The target is a bacterial NUDIX hydrolase.

Target sequence: MAGFNLRVYGLVINEQQEILLSDERRSGISFTKFPGGGVNENEGILDALHREFREELGSDILSSSFFYFNDFYQNSAFRKEDSLVVFYYLVKIKSDFQLPKGDDLPLGSNDPSDFERFRWVPLKGFMEELLTFPLDREAMKKLIAFHLQ

Starting nanobody, numbered sequentially along its chain: QVQLQESGGGLVQAGGSLRLSCAASEGTLGGFNVGWFRQGPGKEREFAAAIKWFEGDTYYADSVKGRFTISRDNDKNTVYLQMNSLKPDDTAVYYCAAQWLSYDDKLSDESKYDYWGQGTQVTVSS

Backbone model:
């Protein structure tokens, strides 16, 4: 049955003018996106963002602000009958945050080839092709125009 | 890392105007919310005005609303505080402060600012 795939991502920019990206392998697919994930049926969108940051990064969100969502139709790359809606928030985390090593399997994975790794990537000269999904590329274009103007 | 330098202070008669500048002497103000705080003789330091990096939203203490205007010039890497209709009670050392990107509305909380200038004296005579 077709439904909505609701996702929420955090846009984190550090003092070195870098954005936090996630490189992942899940279910035989490798991709690069922003930190975050799916919104569960019994939680708010912002609650999901806080949960994903605690789960993926081990970090609390200190403050956040809504930035962008797709107001146009986009099918889900993982389940094409579903409509994809992604909410993008500007997010501040603690200044002494350290990247997780990424040595452990991602939460809920039994596949030894799965991984989830985070890296800081400079905003200046950012190549949007680093992001796997077209909707993330659109959000990144808007962020760069907004931040670097 | 940013280093801040205030300028534009001085002596002015009541009813007059001054424009304070806060420039990054090292680094850039890009990505920083910037606030102005002031400390009058024998008083605690208090919030005056602030401007966010994103969207450029401005915040003012009640005591200065309508008289002070904060603005930002990204090309010059500078934040300004235009002070009009000055009163003797505005006499203070004015400090510029910066915090890296914050998305809440706690711009008047001085404990959230990591970088501070040396201060510039404003004296309003009657």

Every structure here is modelled, and every effect on binding is a prediction read from such models, not a laboratory measurement.

## Variant 1: positions 54 and 115

Phe54, in the nanobody's CDR2, packs against Leu90, Phe146 and His147 of the target. Tyr115, in CDR3, packs on target Glu15 and hydrogen-bonds to it. Statement: tryptophan in place of Phe54, together with asparagine in place of Tyr115, would impair recognition of the target. True?

Result: True, recognition is predicted to be impaired, and by a wide margin. The starting design stays the running best. The model finds no placement it trusts, so there are no new contacts to read. One plausible reason is that asparagine has no aromatic ring to lay against Glu15, but the pair can't be untangled.

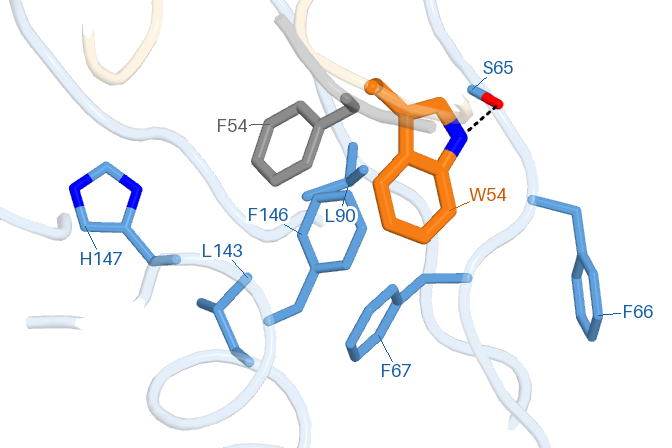
Close-up of tryptophan in place of Phe54 (old side chain gray, new one orange, target residues blue), with target Leu90, Phe146 and His147 among those drawn. These views use one predicted model apiece and draw its polar contacts as dashes; the description keeps to bonds found in a majority of the models.

## Variant 2: positions 54 and 103

Phe54 is as before. Tyr103, in CDR3, packs along target residues Ser63 to Ser65 and Leu90 to Lys92, and its backbone hydrogen-bonds to Ser63. Would tyrosine in place of Phe54, with phenylalanine in place of Tyr103, hurt how this binder sticks to the target?

Result: No, it should actually help; binding is predicted to be plainly better, and both changes are carried forward. Tyr54 keeps the old packing and adds a hydrogen bond to target His147, probably part of the gain. Phe103 keeps every contact Tyr103 had, while nearby Leu101 stops packing on target Ile13. The two changes' shares remain unknown.

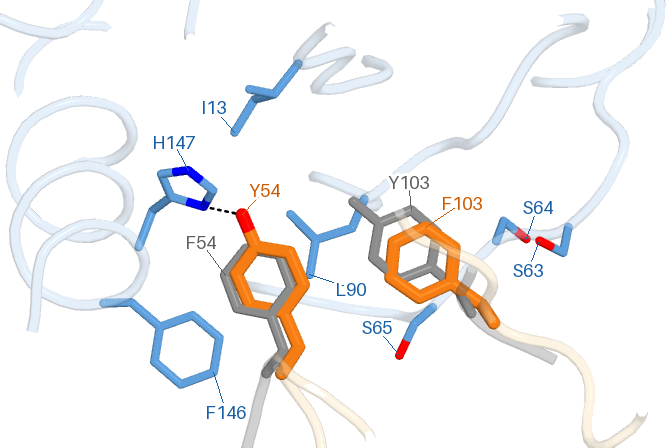
Close-up of phenylalanine in place of Tyr103 and tyrosine in place of Phe54, with target Ser63, Leu90, Phe146 and His147 among those drawn.

## Variant 3: positions 100 and 103

Trp100, in CDR3, packs on target Ile13, Asn14 and Glu15. Its side chain hydrogen-bonds to the backbone of Ile13, and its own backbone bonds to Lys92. Phe103 holds the contacts just described. How should the variant with arginine in place of Trp100 and tyrosine in place of Phe103 be ranked against the running best in binding the target?

Result: Far below it, by prediction, so the running best is unchanged. The modelled complex is too uncertain to give contacts. Tyrosine already served at 103 in the starting design, so suspicion falls on arginine, which lacks tryptophan's broad aromatic surface.

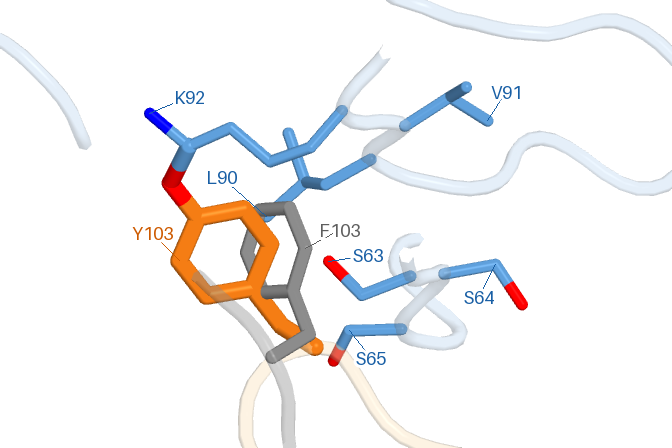
Close-up of tyrosine in place of Phe103, with target Ser63 to Ser65 and Leu90 to Lys92.

## Variant 4: positions 54 and 102

Tyr54 packs on target Leu90, Phe146 and His147 and hydrogen-bonds to His147. Ser102, in CDR3, only grazes target Ser63 and Lys92. My supervisor asked me to check this, so I would be grateful for your help: with isoleucine in place of Tyr54 and alanine in place of Ser102, is this a better binder than the running best?

Result: No, it's predicted to be a much poorer binder, and the running best stands. No reliable pose emerges. Isoleucine has neither the ring nor the hydroxyl of tyrosine, which probably matters more than trimming a serine that does so little, though the pair was not separated.

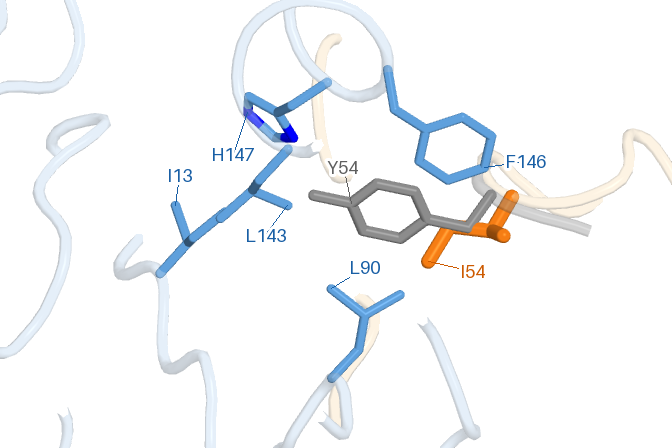
Close-up of isoleucine in place of Tyr54, laid onto the earlier design's pose, with target Leu90, Phe146 and His147 among those drawn.

## Variant 5: positions 53 and 54

Trp53, in CDR2, makes only slight contact with target His147 in the running best. Its neighbour Tyr54 packs and hydrogen-bonds as before. Any binding penalty from serine in place of Trp53 plus leucine in place of Tyr54?

Result: Yes, a large predicted penalty, and the running best is kept. The model can't place the binder with confidence. Two neighbouring aromatic side chains disappear at once, a likely reason, but their shares can't be told apart.

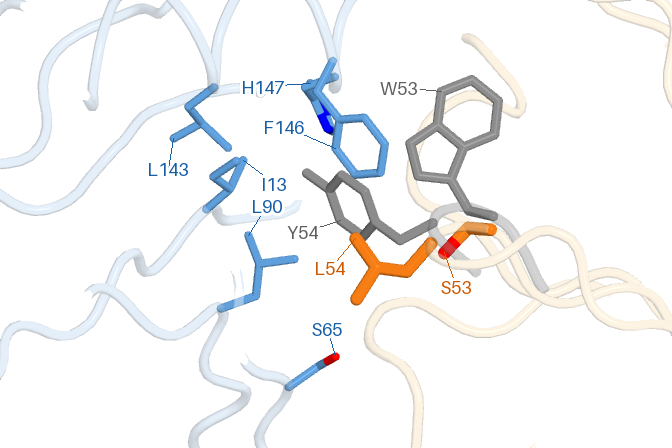
Close-up of leucine in place of Tyr54 and serine in place of Trp53, laid onto the earlier design's pose, with target Leu90, Phe146 and His147 among those drawn.

## Variant 6: positions 54 and 103

Tyr54 covers target Leu90, Phe146 and His147; Phe103 lies along the Ser63 to Ser65 and Leu90 to Lys92 strands. Statement: leucine in place of Tyr54, with isoleucine in place of Phe103, would impair recognition of the target. True?

Result: True, the prediction is a severe loss, and neither change is kept. The binding pose is unresolved. Both replacements are greasy but not aromatic, which hints that hydrophobicity alone doesn't suffice at these two sites.

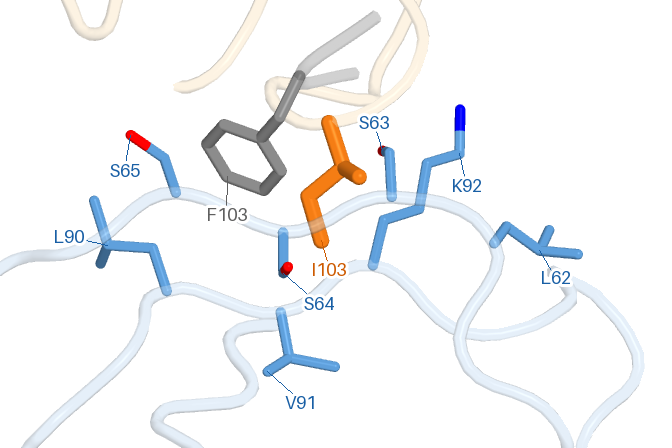
Close-up of isoleucine in place of Phe103, laid onto the earlier design's pose, with target Ser63 to Ser65 and Leu90 to Lys92 among those drawn.

## Variant 7: positions 31 and 54

Gly31, in CDR1, lies at the edge of contact with target His147, the residue that Tyr54 packs on and hydrogen-bonds to. Would threonine in place of Gly31, with histidine in place of Tyr54, hurt how this binder sticks to the target?

Result: Yes, it's predicted to hurt badly, and the running best remains. No dependable contacts can be listed. Histidine is aromatic and polar, but smaller than tyrosine, so it may cover less of the target. Threonine's added bulk could also contribute.

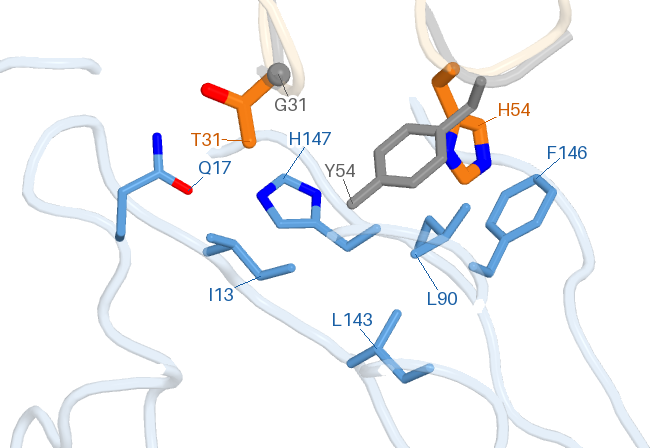
Close-up of histidine in place of Tyr54 and threonine in place of Gly31, laid onto the earlier design's pose, with target Leu90, Phe146 and His147 among those drawn.

## Variant 8: positions 103 and 115

Phe103 packs across the target's two strands, and Tyr115 packs on and hydrogen-bonds to target Glu15. How should the variant with leucine in place of Phe103 and valine in place of Tyr115 be ranked against the running best in binding the target?

Result: Well below it, by prediction; the running best holds. The model settles on no credible pose. Valine's side chain cannot hydrogen-bond to Glu15, and leucine lacks a ring; either loss could be responsible.

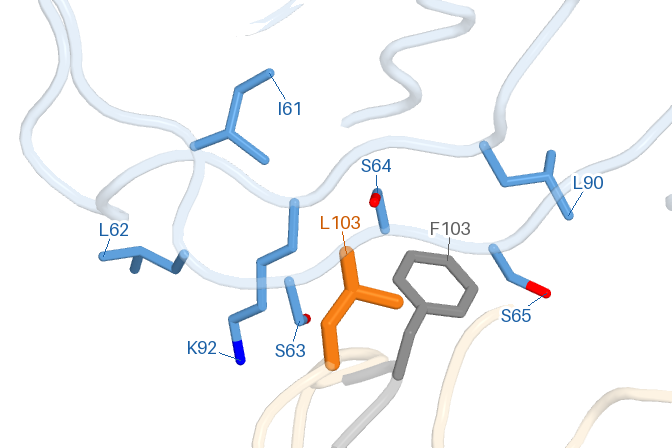
Close-up of leucine in place of Phe103, laid onto the earlier design's pose, with target Ser63 to Ser65, Leu90 and Lys92 among those drawn.

## Variant 9: positions 54 and 115

Tyr54 sits against target Leu90, Phe146 and His147, and Tyr115 against target Glu15. I've been asked by my supervisor to check another: is the version with tryptophan in place of Tyr54 and aspartate in place of Tyr115 a better binder than the running best?

Result: No, it's expected to be far poorer, and the running best is retained. Its pose is too doubtful to interpret. Aspartate would bring a negative charge towards negatively charged Glu15, a likely source of trouble, though tryptophan's larger size may matter too.

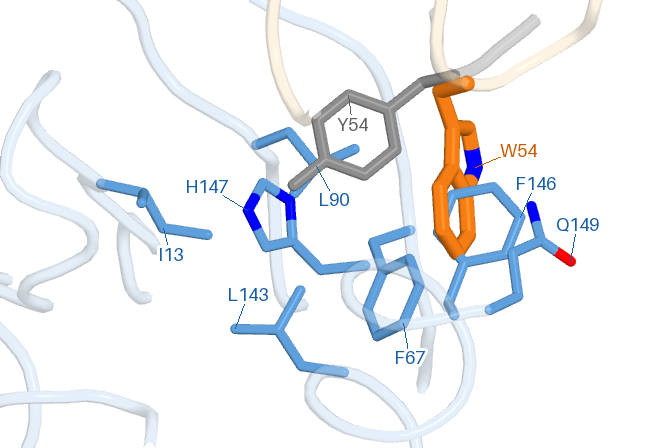
Close-up of tryptophan in place of Tyr54, laid onto the earlier design's pose, with target Leu90, Phe146 and His147 among those drawn.

## Variant 10: positions 103 and 115

The residues replaced are again Phe103, on the target's strands, and Tyr115, beside target Glu15. Any binding penalty from leucine in place of Phe103 with lysine in place of Tyr115?

Result: Yes, a heavy one is predicted, so neither change is adopted. Once more the pose is not trustworthy. Lysine's positive charge might have been expected to suit Glu15, and the contacts don't explain why the pair fails.

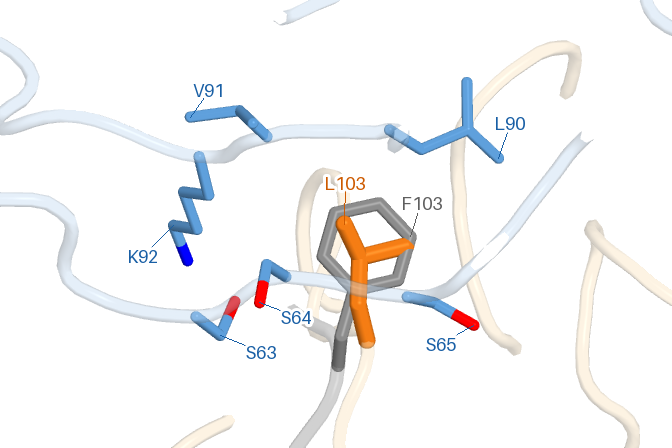
Close-up of leucine in place of Phe103, with target Ser63 to Ser65 and Leu90 to Lys92.

## Variant 11: positions 100 and 102

Trp100 packs on target Ile13, Asn14 and Glu15 and hydrogen-bonds to the Ile13 backbone; Ser102 just reaches Ser63 and Lys92. Statement: glutamate in place of both Trp100 and Ser102 would impair recognition of the target. True?

Result: True, recognition is predicted to suffer greatly, and the running best is unchanged. No confident interface forms. Glutamate at 100 loses the aromatic surface and would put a second negative charge near Glu15, a plausible cause.

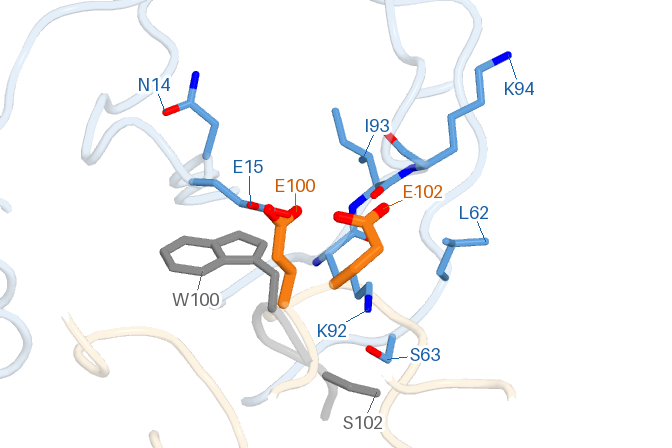
Close-up of glutamate in place of Trp100 and of Ser102, laid onto the earlier design's pose, with target Asn14, Glu15, Ser63 and Lys92 among those drawn.

## Variant 12: positions 54 and 103

Tyr54 and Phe103 both touch target Leu90, one reaching on to Phe146 and His147, the other along the strands. Would glycine in place of Tyr54, with asparagine in place of Phe103, hurt how this binder sticks to the target?

Result: Yes, very much so, according to the prediction, and the running best stays. The pose is left undefined. Glycine has no side chain to pack and asparagine is small and polar, so much of the aromatic contact is probably lost.

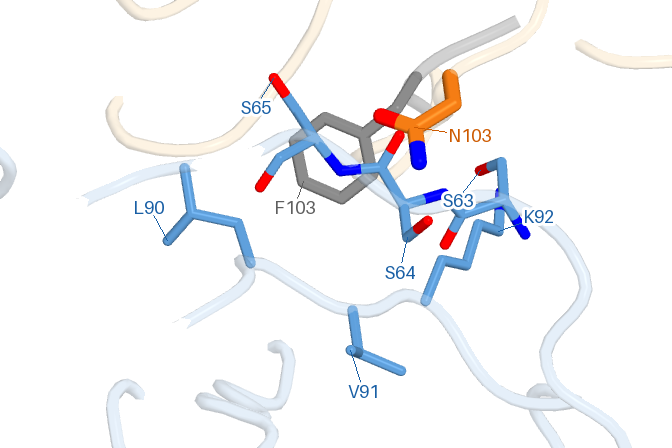
Close-up of asparagine in place of Phe103, laid onto the earlier design's pose, with target Ser63 to Ser65 and Leu90 to Lys92.

## Variant 13: positions 101 and 102

Leu101, in CDR3, touches the target through a backbone hydrogen bond to Lys92, and Ser102 has only its faint contacts with Ser63 and Lys92. How should the variant with aspartate in place of Leu101 and glutamate in place of Ser102 be ranked against the running best in binding the target?

Result: Far below it, by prediction, and the running best is kept. Here new contacts can be seen: Asp101 hydrogen-bonds to target Ser95, while Glu102 packs on Leu62 and Ser63, hydrogen-bonds to Ser63 and forms a salt bridge with Lys92. But the binder shifts. Tyr54 no longer packs on Phe146 or His147, and Trp100 loses its bond to the Ile13 backbone, which probably outweighs the gains.

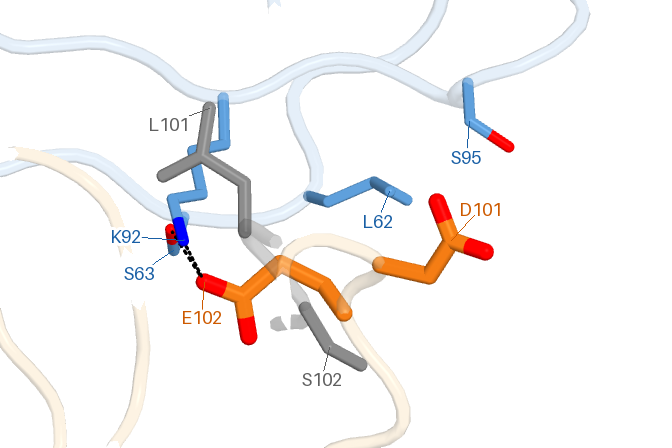
Close-up of glutamate in place of Ser102 and aspartate in place of Leu101, with the old binder laid onto the new pose and target Leu62, Ser63, Lys92 and Ser95 drawn.

## Variant 14: positions 32 and 101

Phe32, in CDR1, hardly meets target Glu15, and Leu101 offers only its backbone bond to Lys92. One more for my supervisor, and I'd be grateful for your help: is the version with tyrosine in place of Phe32 and phenylalanine in place of Leu101 a better binder than the running best?

Result: Yes, it's predicted to be the better binder by a large margin, and it becomes the running best. Tyr32 now packs on and hydrogen-bonds to Glu15. Phe101 packs on Val91 and Lys92 and keeps its backbone bond, while Phe103 gives up packing on those two. Trp53 and Tyr54 also gain hydrogen bonds at His147 and Gln149. Added aromatic contact is a likely reason, with credit shared between the changes.

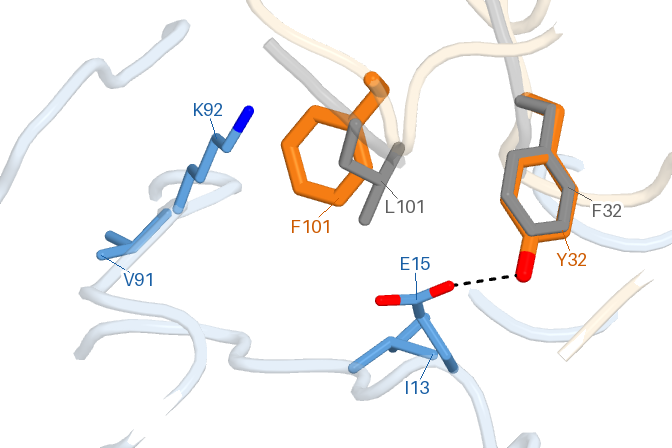
Close-up of phenylalanine in place of Leu101 and tyrosine in place of Phe32, with target Ile13, Glu15, Val91 and Lys92.

## Variant 15: positions 53 and 100

Trp53 now packs on target His147, hydrogen-bonds to that residue's backbone, and bonds through its own backbone to Gln149. Trp100 keeps its contacts with Ile13, Asn14, Glu15 and Lys92. Any binding penalty from leucine in place of Trp53 and arginine in place of Trp100?

Result: Yes, a severe predicted penalty, and neither change is kept. No pose can be relied on. Neither replacement has an aromatic ring, so both anchoring surfaces probably shrink.

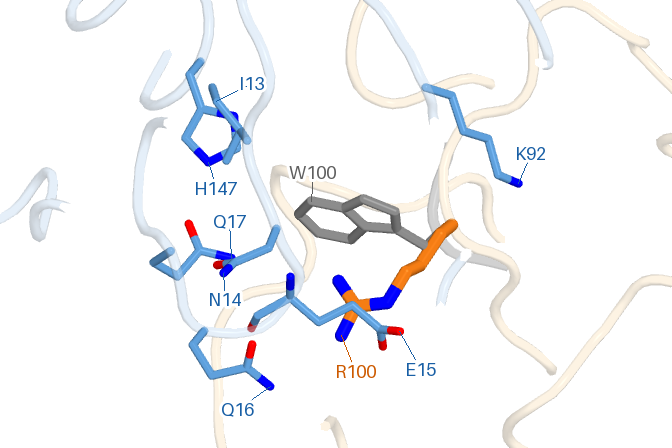
Close-up of arginine in place of Trp100, laid onto the earlier design's pose, with target Ile13, Asn14, Glu15 and Lys92 among those drawn.

## Which design finishes best?

Result: Variant 14, predicted to bind far better than the starting design. It carries tyrosine at 32 and 54, and phenylalanine at 101 and 103.

Final sequence: QVQLQESGGGLVQAGGSLRLSCAASEGTLGGYNVGWFRQGPGKEREFAAAIKWYEGDTYYADSVKGRFTISRDNDKNTVYLQMNSLKPDDTAVYYCAAQWFSFDDKLSDESKYDYWGQGTQVTVSS

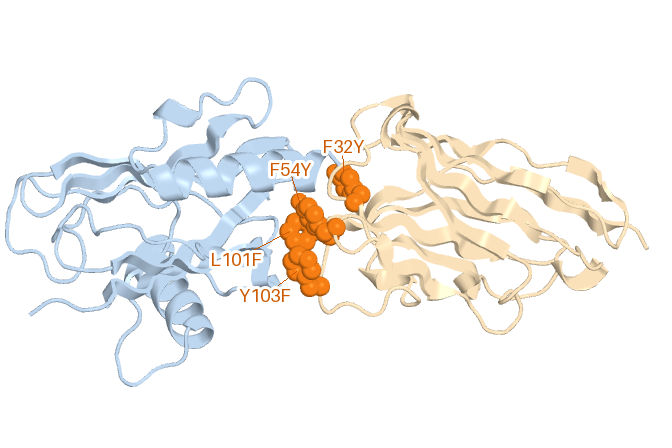
The whole final complex, target pale blue and binder pale orange, with side chains that differ from the start as orange spheres.

## What does this target want from a binder?

Result: The predictions favor a row of aromatic side chains. At 54, tyrosine suits the patch of Leu90, Phe146 and His147; phenylalanine served in the starting design, while tryptophan, histidine, leucine, isoleucine and glycine all appeared in failing pairs. At 103, phenylalanine or tyrosine fits the strands, and leucine, isoleucine and asparagine are poor bets. Trp100 and Trp53 are best left alone.

Near Glu15, tyrosine at 32 and 115 offers both packing and a hydrogen bond; asparagine, valine, aspartate and lysine at 115 all came with losses. At 101, phenylalanine looks favorable and aspartate risky. Glutamate at 102 can pair with Lys92, yet both variants carrying it fared badly.

Nearly every lesson comes from paired changes, so single-position blame stays tentative. The safest reading is to keep the aromatic anchors and to distrust a new charge or polar contact if it shifts them.